# Mutating a nanobody against a Streptomyces DUF3224 protein

The target is a DUF3224 domain-containing protein from an unclassified Streptomyces, possibly a single domain of it.

Target sequence: MVGETGGTCTTTRVALGGAEECVVTYTLPGGQLTVQGMVFGHLNEGPPPSFDNAITGGTGEFDRARGSVHAETTGRGERCFTIDLYR

Starting nanobody, numbered sequentially along the chain: QVQLQESGGGLVQAGGSLRLSCAASGGSLGSLGIAWFRQAPGKAREFAAGINTALGTLDYEDSVKGRFTISRDNAKNTMYLQMNSLKPEDTAVYYCAAESRYRISTSLRSSRFAYWGKGTQVTVSS

Folding the sequences together gives this model.
């Protein structure tokens, strides 16, 4: 399966739009990436929040990977994840 | 580092077909997000078709869906765009593009591509 993600988020605050701590694994061609960080505003009405979370590691082609993942909602309403890896 | 070279453009009558090729050197396309863009005279460059390697899916702009087919031959390090039922509105310079391995997006339409070919002209006469 290419492009599958899986993870858990734990709600840490329900007030003020919410806060949660997430650990997510991205399955890509060539290996996996592990990603962790906080997401705020996930309980607000409207589009899902944008966020940046840290790449904490990887497997295969992504061995020792570090970098960030940015999530945003595009002008077409699609959810876009951009993976930026350190060289 | 990756260099891309398009070929296969030309003049064709409406309803005809062309097959574009994008040969890569200096690096493999096999794990990269790759796409065809096109630019008609006086217009902005627009996405036509792509292979979304991050999702394992194909993406086509609505105006070409059902008529164009994108594919990749990893052994030849080459991407193809089969263009059928061509219309005068398909007249454009066609560019191939590839992501770097350091920046991967789940939406090719919003991606910043690191590598671009110089383009090949496609002209569809009525």
């Amino acid at each position: 399966m290419v492009g599958e993600t899986g993870g858990t988020c734990t709600t840490t605050r329900v007030a003020l739009g919410g806060a949660e701590e997430c650990v997510v694994t991205y399955t890509l061609p060539g290996g996996q990436l592990t990603v962790q960080g906080m997401v705020f505003g996930h309980l607000n009405e409207g589009p899902p929040p944008s966020f940046d979370n840290a790449i904490t590691g990887g497997t295969g082609e992504f061995d020792r990977a570090r970098g960030s993942v940015h999530a945003e909602t595009t002008g077409r309403g699609e959810r876009c994840f951009t993976i930026d890896l350190y060289r | 580092q990756v260099q891309l070279q398009e070929s296969g453009g030309g003049l064709v009558q409406a309803g005809g077909s062309l097959r574009l090729s994008c040969a890569a050197s200096g690096g493999s396309l096999g794990s990269l997000g790759i796409a065809w863009f096109r630019q008609a005279p006086g217009k902005a460059r627009e996405f036509a078709a792509g292979i979304n390697t991050a999702l394992g899916t194909l993406d086509y702009e609505d105006s070409v869906k059902g008529r164009f087919t994108i594919s990749r031959d990893n052994a030849k390090n080459t991407m193809y765009l089969q263009m059928n039922s061509l219309k005068p509105e398909d007249t454009a310079v066609y560019y191939c593009a590839a992501e770097s391995r350091y920046r991967i997006s789940t939406s090719l339409r919003s991606s910043r591509f690191a590598y671009w070919g110089k383009g090949t002209q496609v002209t569809v006469s009525s």

All structures and outcomes here are computed rather than measured, with each effect judged by comparing predicted interfaces.

## Isoleucine 104 to phenylalanine

What does an aromatic ring do at this position in the nanobody's CDR3?

The modelled interface improves. Ile104 holds target Ile83 through backbone hydrogen bonding. Phe104 keeps that link and also lies against target Leu28, Phe62 and Ile83, so the ring probably covers a hydrophobic patch that isoleucine leaves open. This design becomes the parent, the best so far and the base for further mutations.

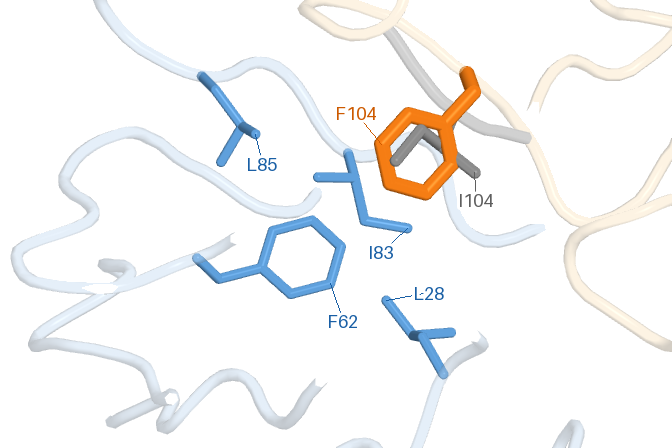
Isoleucine 104 (old side chain, gray) to phenylalanine (new, orange), with target Leu28, Phe62, Ile83 and Leu85 (blue). Throughout, dashed lines are the polar contacts of just the one model drawn; the text goes by what most predictions agree on, which may be fewer bonds.

## Threonine 53 to tryptophan, arginine 103 to histidine, serine 110 to tyrosine

How do three new rings across CDR2 and CDR3 fare?

The design ranks better and becomes the parent. Thr53 only grazes target Pro29, whereas Trp53 rests against Pro29 and Phe62. Tyr110 likewise replaces glancing contacts with packing against target Thr74 and Arg76. His103 gives up arginine's salt bridge to target Asp84 but lies against Thr82 and Asp84. Broader packing may outweigh the lost charge pair, though no mutation can be credited separately.

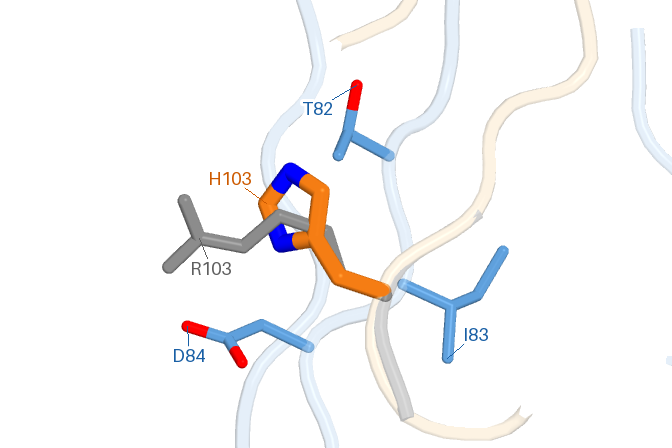
Arginine 103 to histidine, with target Thr82, Ile83 and Asp84.

## Alanine 54 to methionine, serine 105 to alanine

What follows from lengthening a CDR2 side chain and removing a CDR3 hydroxyl?

Together they are predicted to stabilize the complex, and both are kept. Ala54 hardly reaches the target, while flexible, nonpolar Met54 settles against its Leu28 and Ile83. Ala105 still touches target Thr82 but lacks serine's hydrogen bond to the Phe81 backbone. Phe104 gains target Leu85, and His103 loses Asp84. The added hydrophobic contact plausibly covers these losses.

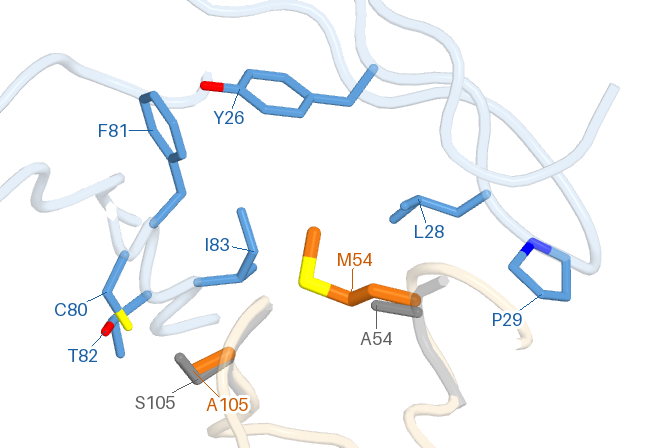
Alanine 54 to methionine and serine 105 to alanine, with target Leu28, Phe81, Thr82 and Ile83.

## Tryptophan 53 to threonine, phenylalanine 104 to isoleucine

What happens when these positions return to their starting residues?

The design ranks far worse than the parent. Thr53 retains target Pro29 but loses tryptophan's contacts with Leu28 and Phe62. Ile104 keeps its backbone link to target Ile83 without the ring's packing against Leu28, Ile83 and Leu85. New contacts, from Met54 to target Tyr26 and Arg101 to the Glu61 backbone, apparently cannot replace the aromatic coverage.

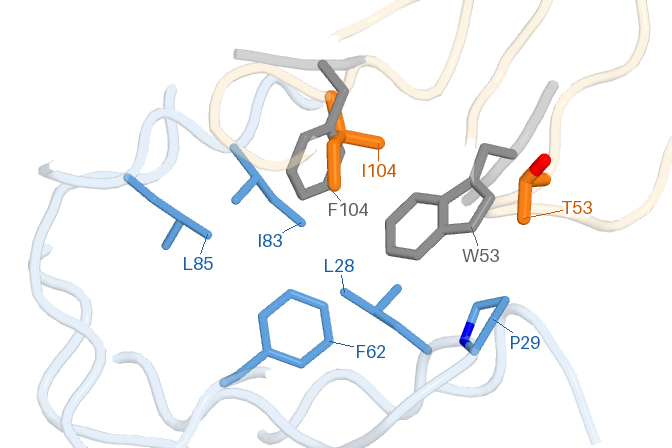
Tryptophan 53 to threonine and phenylalanine 104 to isoleucine, with target Leu28, Pro29, Phe62, Ile83 and Leu85.

## Phenylalanine 104 to tryptophan, alanine 105 to tyrosine

How does the middle of CDR3 respond to more bulk?

The calculation strongly disfavors it. The design cannot be placed reliably on the target, so its contacts are unknown. In the parent, Phe104 pairs with the backbone of target Ile83 and Ala105 sits against Thr82. Larger rings might crowd this close approach, but either could be responsible.

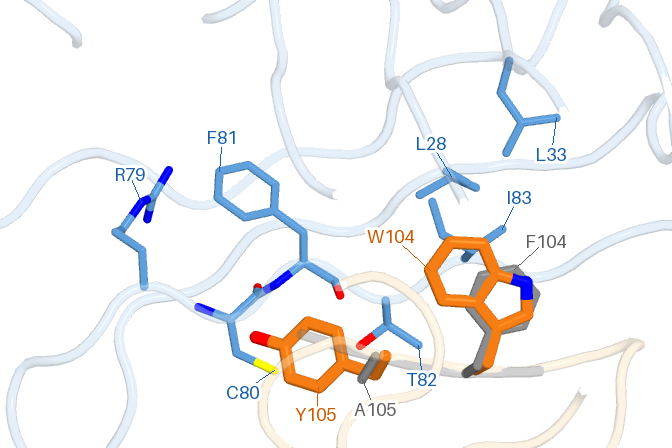
Phenylalanine 104 to tryptophan and alanine 105 to tyrosine, overlaid on the parent's pose, with target Leu28, Thr82 and Ile83.

## Serine 31 to aspartate

Does a negative charge in CDR1 matter?

The ranking is essentially unchanged, and the parent stays. Neither Ser31 nor Asp31 contacts the target consistently, so the charge appears to have no partner. His103 regains target Asp84 without evident benefit.

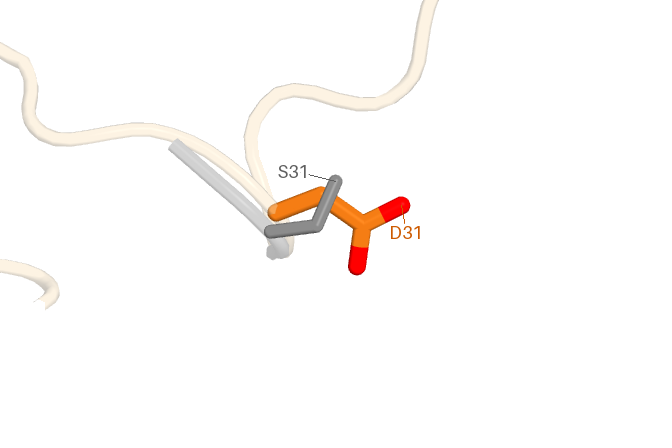
Serine 31 to aspartate, with no target residue near enough to show.

## Histidine 103 to isoleucine, threonine 106 to tryptophan

What is the effect of making these CDR3 positions more hydrophobic?

Predicted binding is much weaker, and the binding position becomes uncertain. In the parent, His103 touches target Thr82, while Thr106 lies against Phe81 and hydrogen bonds to its backbone. Tryptophan lacks threonine's hydroxyl and may be too large there, although its effect cannot be separated from isoleucine's.

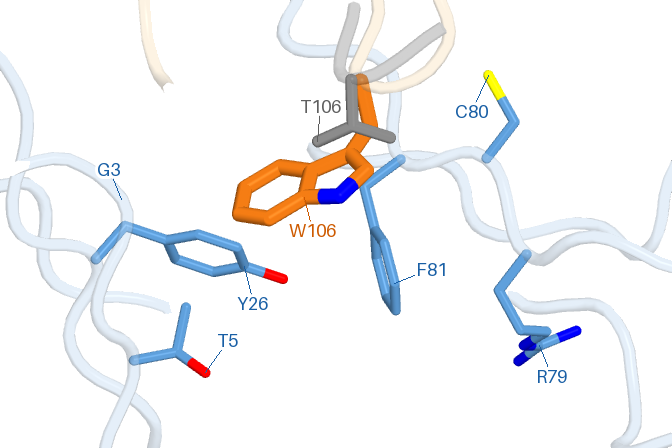
Threonine 106 to tryptophan, overlaid on the parent's pose, with target Tyr26, Cys80 and Phe81.

## Phenylalanine 104 to tyrosine

What difference does a hydroxyl on this ring make?

The modelled interface deteriorates. Tyr104 preserves the backbone link to target Ile83 but loses the packing against Leu28, Ile83 and Leu85. His103 gains a hydrogen bond and Arg112 a salt bridge to target Asp84, yet these do not compensate. A polar tip seems poorly suited to the hydrophobic patch.

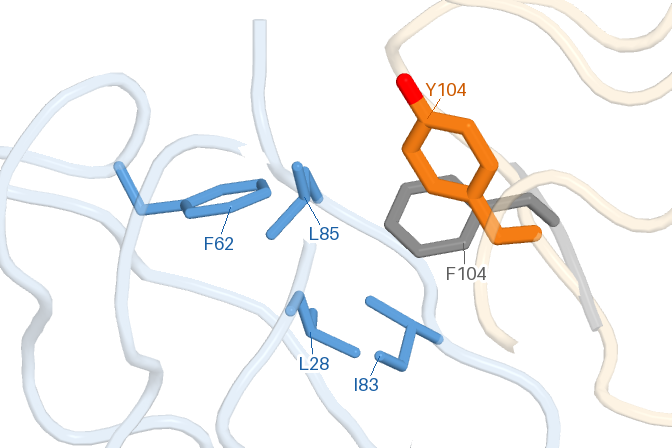
Phenylalanine 104 to tyrosine, with target Leu28, Phe62, Ile83 and Leu85.

## Threonine 106 to leucine

How does leucine compare with a small polar residue here?

It is predicted to destabilize the complex considerably. Leu106 keeps the backbone pairing and packing with target Phe81 and reaches Tyr26, but cannot make threonine's side-chain hydrogen bond. Although Tyr110 gains a hydrogen bond to target Glu78, Phe104, Ala105 and Ser107 lose target Leu28, Thr82 and Cys80, respectively. Leucine probably both removes a useful hydroxyl and displaces its neighbours.

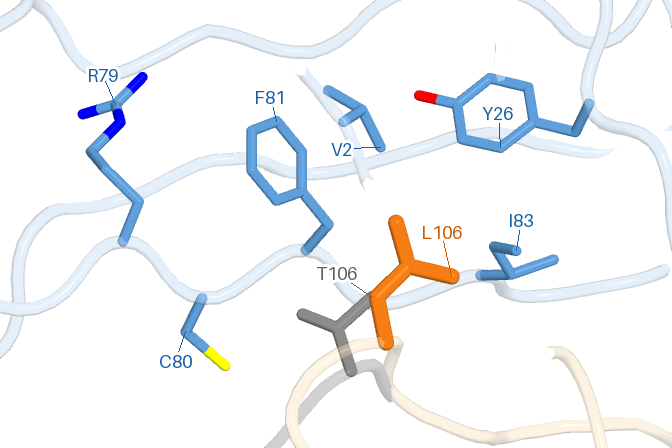
Threonine 106 to leucine, with target Tyr26, Cys80 and Phe81.

## Glycine 56 to methionine, threonine 106 to serine

What comes of adding a side chain in CDR2 while trimming one in CDR3?

The calculation favors this design, which becomes the parent. Gly56 only brushes target Val2, whereas Met56 lies against Val2 and Pro29. Ser106 loses threonine's packing against target Phe81 but preserves the hydrogen bonding. Met54 gains target Tyr26, while Phe104 loses Leu85. Wider nonpolar coverage with the hydroxyl retained is a likely explanation, though neither mutation is tested alone.

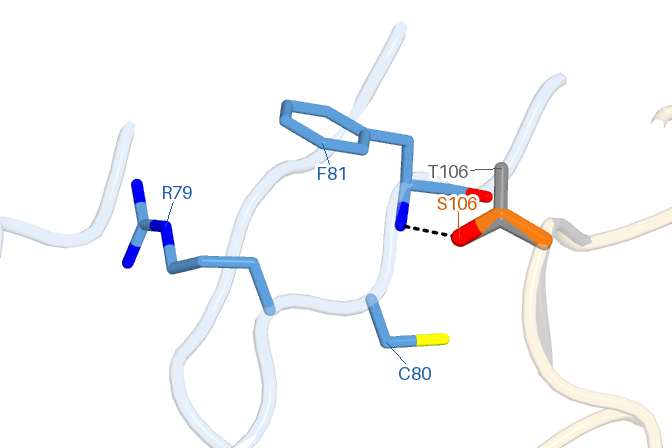
Threonine 106 to serine, with target Arg79, Cys80 and Phe81.

## Arginine 101 to serine, alanine 105 to threonine, tyrosine 110 to proline

How do these mutations along CDR3 combine?

The design ranks far worse, with no dependable binding geometry. Serine cannot reproduce Arg101's salt bridge to target Glu61, and threonine adds a branch beside target Thr82. Proline constrains the backbone and removes the ring that covers target Thr74 and Arg76. Any of these could contribute.

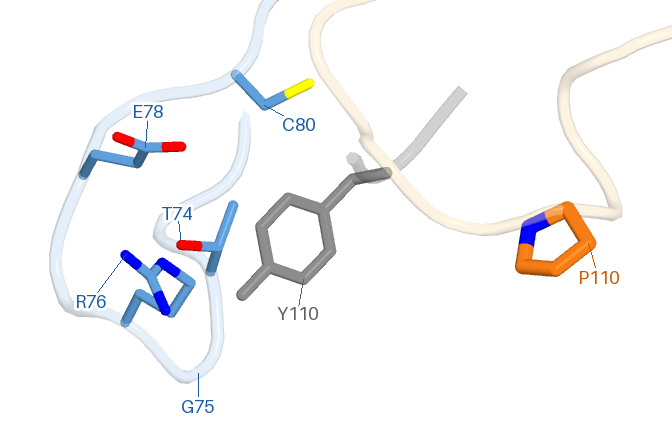
Tyrosine 110 to proline, overlaid on the parent's pose, with target Thr74, Arg76 and Glu78.

## Tyrosine 102 to asparagine, phenylalanine 104 to valine

What happens when smaller side chains replace two CDR3 rings?

The modelled interface deteriorates sharply. Both positions keep their backbone hydrogen bonds, but Asn102 loses the packing against target Leu85 and Arg87, and Val104 retains Ile83 without reaching Leu28. Met54 also loses target Tyr26. His103 and Arg112 again make polar contacts with target Asp84. Backbone pairing seems insufficient without side-chain coverage.

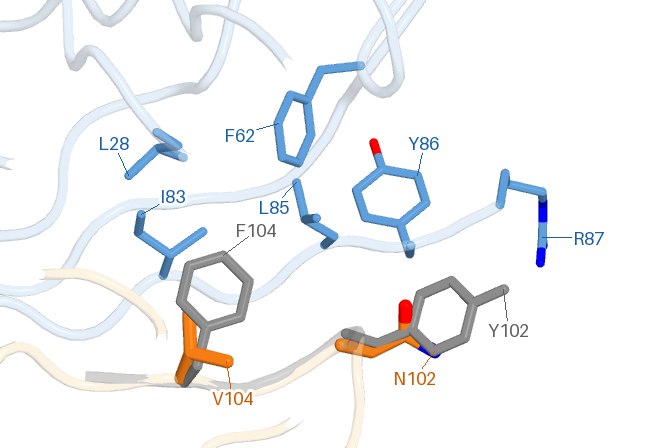
Tyrosine 102 to asparagine and phenylalanine 104 to valine, with target Leu28, Ile83, Leu85 and Arg87.

## Phenylalanine 104 to leucine, alanine 105 to serine, tyrosine 110 to proline

How does this set of CDR3 mutations compare with the parent?

Predicted binding is far weaker, and no trustworthy pose emerges. Ser105, beside target Thr82, is accommodated in earlier parents. Suspicion therefore falls more on losing the rings of Phe104, against target Leu28 and Ile83, and Tyr110, against Thr74 and Arg76.

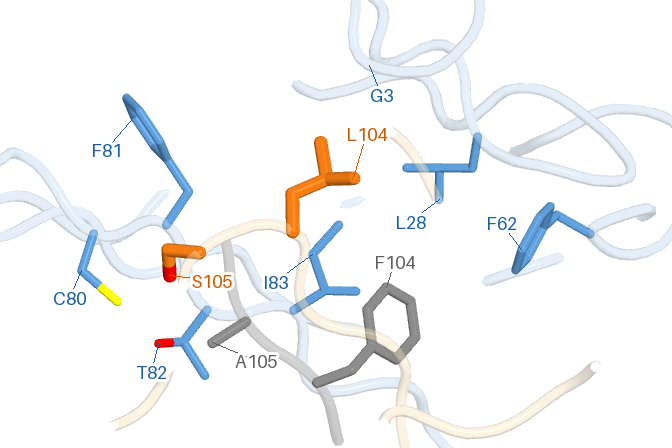
Phenylalanine 104 to leucine and alanine 105 to serine, overlaid on the parent's pose, with target Leu28, Thr82 and Ile83.

## Tryptophan 53 to threonine, tyrosine 102 to leucine

What results from removing a ring from each of CDR2 and CDR3?

The pair is heavily disfavored by the calculation. Leu102 preserves tyrosine's backbone link to target Leu85 and its packing against Leu85 and Arg87. Thr53, however, loses target Phe62 and merely skims Pro29. Phe104 picks up target Phe62, while Met54 loses Tyr26. These contacts point toward the missing tryptophan without isolating its effect.

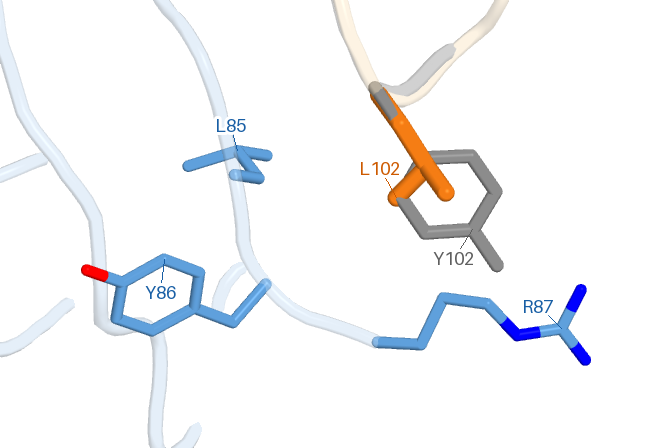
Tyrosine 102 to leucine, with target Leu85, Tyr86 and Arg87.

## Arginine 109 to isoleucine, tyrosine 110 to serine

What does removing a charge and its neighbouring ring do?

The design ranks much worse and cannot be positioned with confidence. The parent's Arg109 lies against target Arg76 despite their like charges. Isoleucine should relieve any repulsion, but may sacrifice that packing, while serine is too short to cover target Thr74 and Arg76 as Tyr110 does.

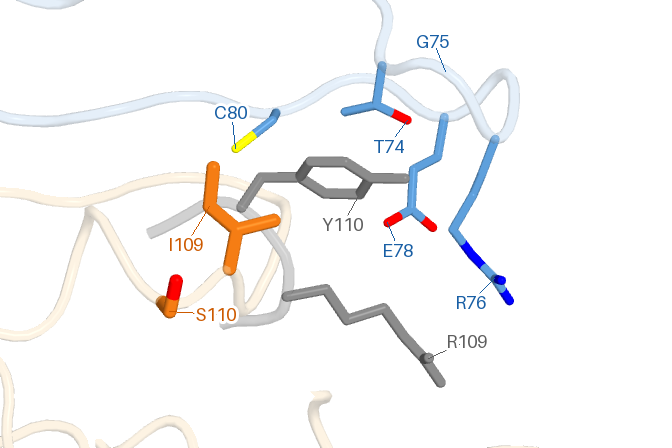
Arginine 109 to isoleucine and tyrosine 110 to serine, overlaid on the parent's pose, with target Thr74, Arg76 and Glu78.

## Alanine 105 to valine

How much does a modest increase in size matter here?

The mutation is predicted to destabilize the complex greatly. Val105 still touches target Thr82, but other contacts shift. Trp53 loses target Pro29, Arg101 its salt bridge to Glu61, and His103 its contact with Thr82. Tyr102, His103 and Phe104 gain target Tyr86, Asp84 and Leu85, respectively. A branched side chain may alter how the whole loop sits, consistent with the poor results for designs containing Thr105 or Tyr105.

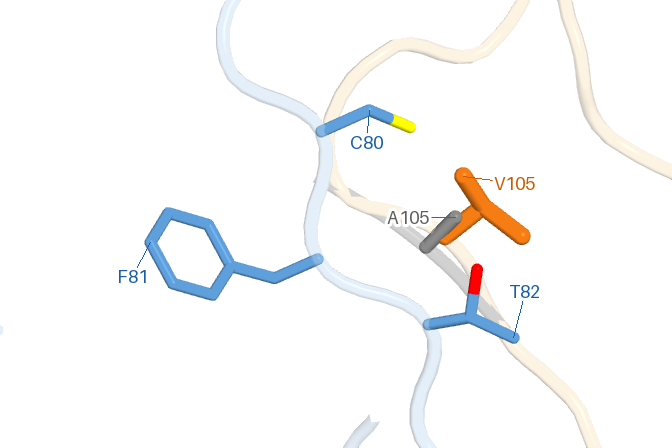
Alanine 105 to valine, with target Cys80, Phe81 and Thr82.

## Leucine 55 to isoleucine, serine 106 to aspartate

What follows from an isomer swap in CDR2 and an acid in CDR3?

The modelled interface becomes much poorer. Position 55 makes only marginal contact, near target Gly3, with either residue. Asp106 abandons serine's hydrogen bonding to target Phe81 and instead bonds to and rests against Arg79. This suggests a shift in strand pairing, perhaps because a carboxylate cannot donate a hydrogen bond as a hydroxyl can. A contribution from Ile55 remains possible.

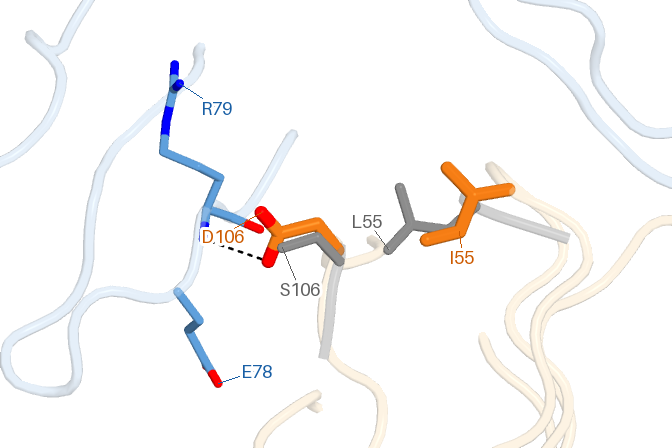
Leucine 55 to isoleucine and serine 106 to aspartate, with the parent overlaid on the new pose, beside target Glu78 and Arg79.

## Tyrosine 102 to tryptophan, arginine 109 to asparagine

How do a larger ring and a neutral amide fare in CDR3?

Predicted binding is much weaker, and the pose is unresolved. Tryptophan might fit poorly where Tyr102 meets target Leu85 and Arg87, or asparagine might lose Arg109's packing against target Arg76. Without reliable contacts, the cause remains open.

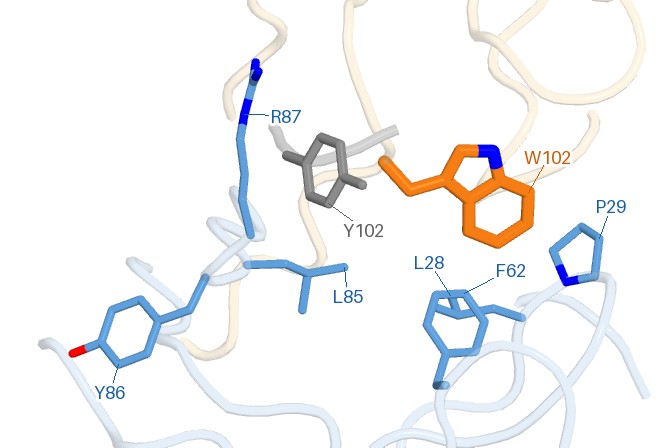
Tyrosine 102 to tryptophan, overlaid on the parent's pose, with target Leu85, Tyr86 and Arg87.

## What the predictions favor

The best design is the parent established by glycine 56 to methionine and threonine 106 to serine. It also carries Trp53, Met54, His103, Phe104, Ala105 and Tyr110, ranks far better than the start, and has a confidently predicted interface.

Final nanobody: QVQLQESGGGLVQAGGSLRLSCAASGGSLGSLGIAWFRQAPGKAREFAAGINWMLMTLDYEDSVKGRFTISRDNAKNTMYLQMNSLKPEDTAVYYCAAESRYHFASSLRYSRFAYWGKGTQVTVSS

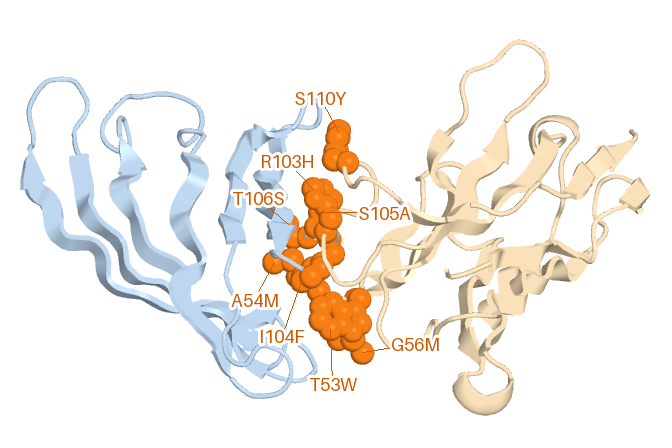
The whole final complex, with the target pale blue, the nanobody pale orange and side chains that differ from the start as orange spheres.

The predictions favor a CDR3 whose positions 102, 104 and 106 pair with the backbone of target Leu85, Ile83 and Phe81. Phenylalanine is preferred at 104, against target Leu28 and Ile83. Small residues suit the next positions: alanine or serine at 105, and hydroxyl-bearing serine or threonine at 106.

Around this core, the favored design covers target Val2, Tyr26, Leu28, Pro29 and Phe62 with large nonpolar CDR2 side chains: Trp53, Met54 and Met56. It also keeps Arg101 paired with target Glu61, Tyr102 against Leu85 and Arg87, and Tyr110 against Thr74 and Arg76. Support for these choices comes from combined mutations, so their individual importance is less certain.

The calculations argue against a polar tip or an aliphatic replacement at 104, branching or bulk at 105, large or acidic residues at 106, and trading aromatic packing for polar contacts with target Asp84.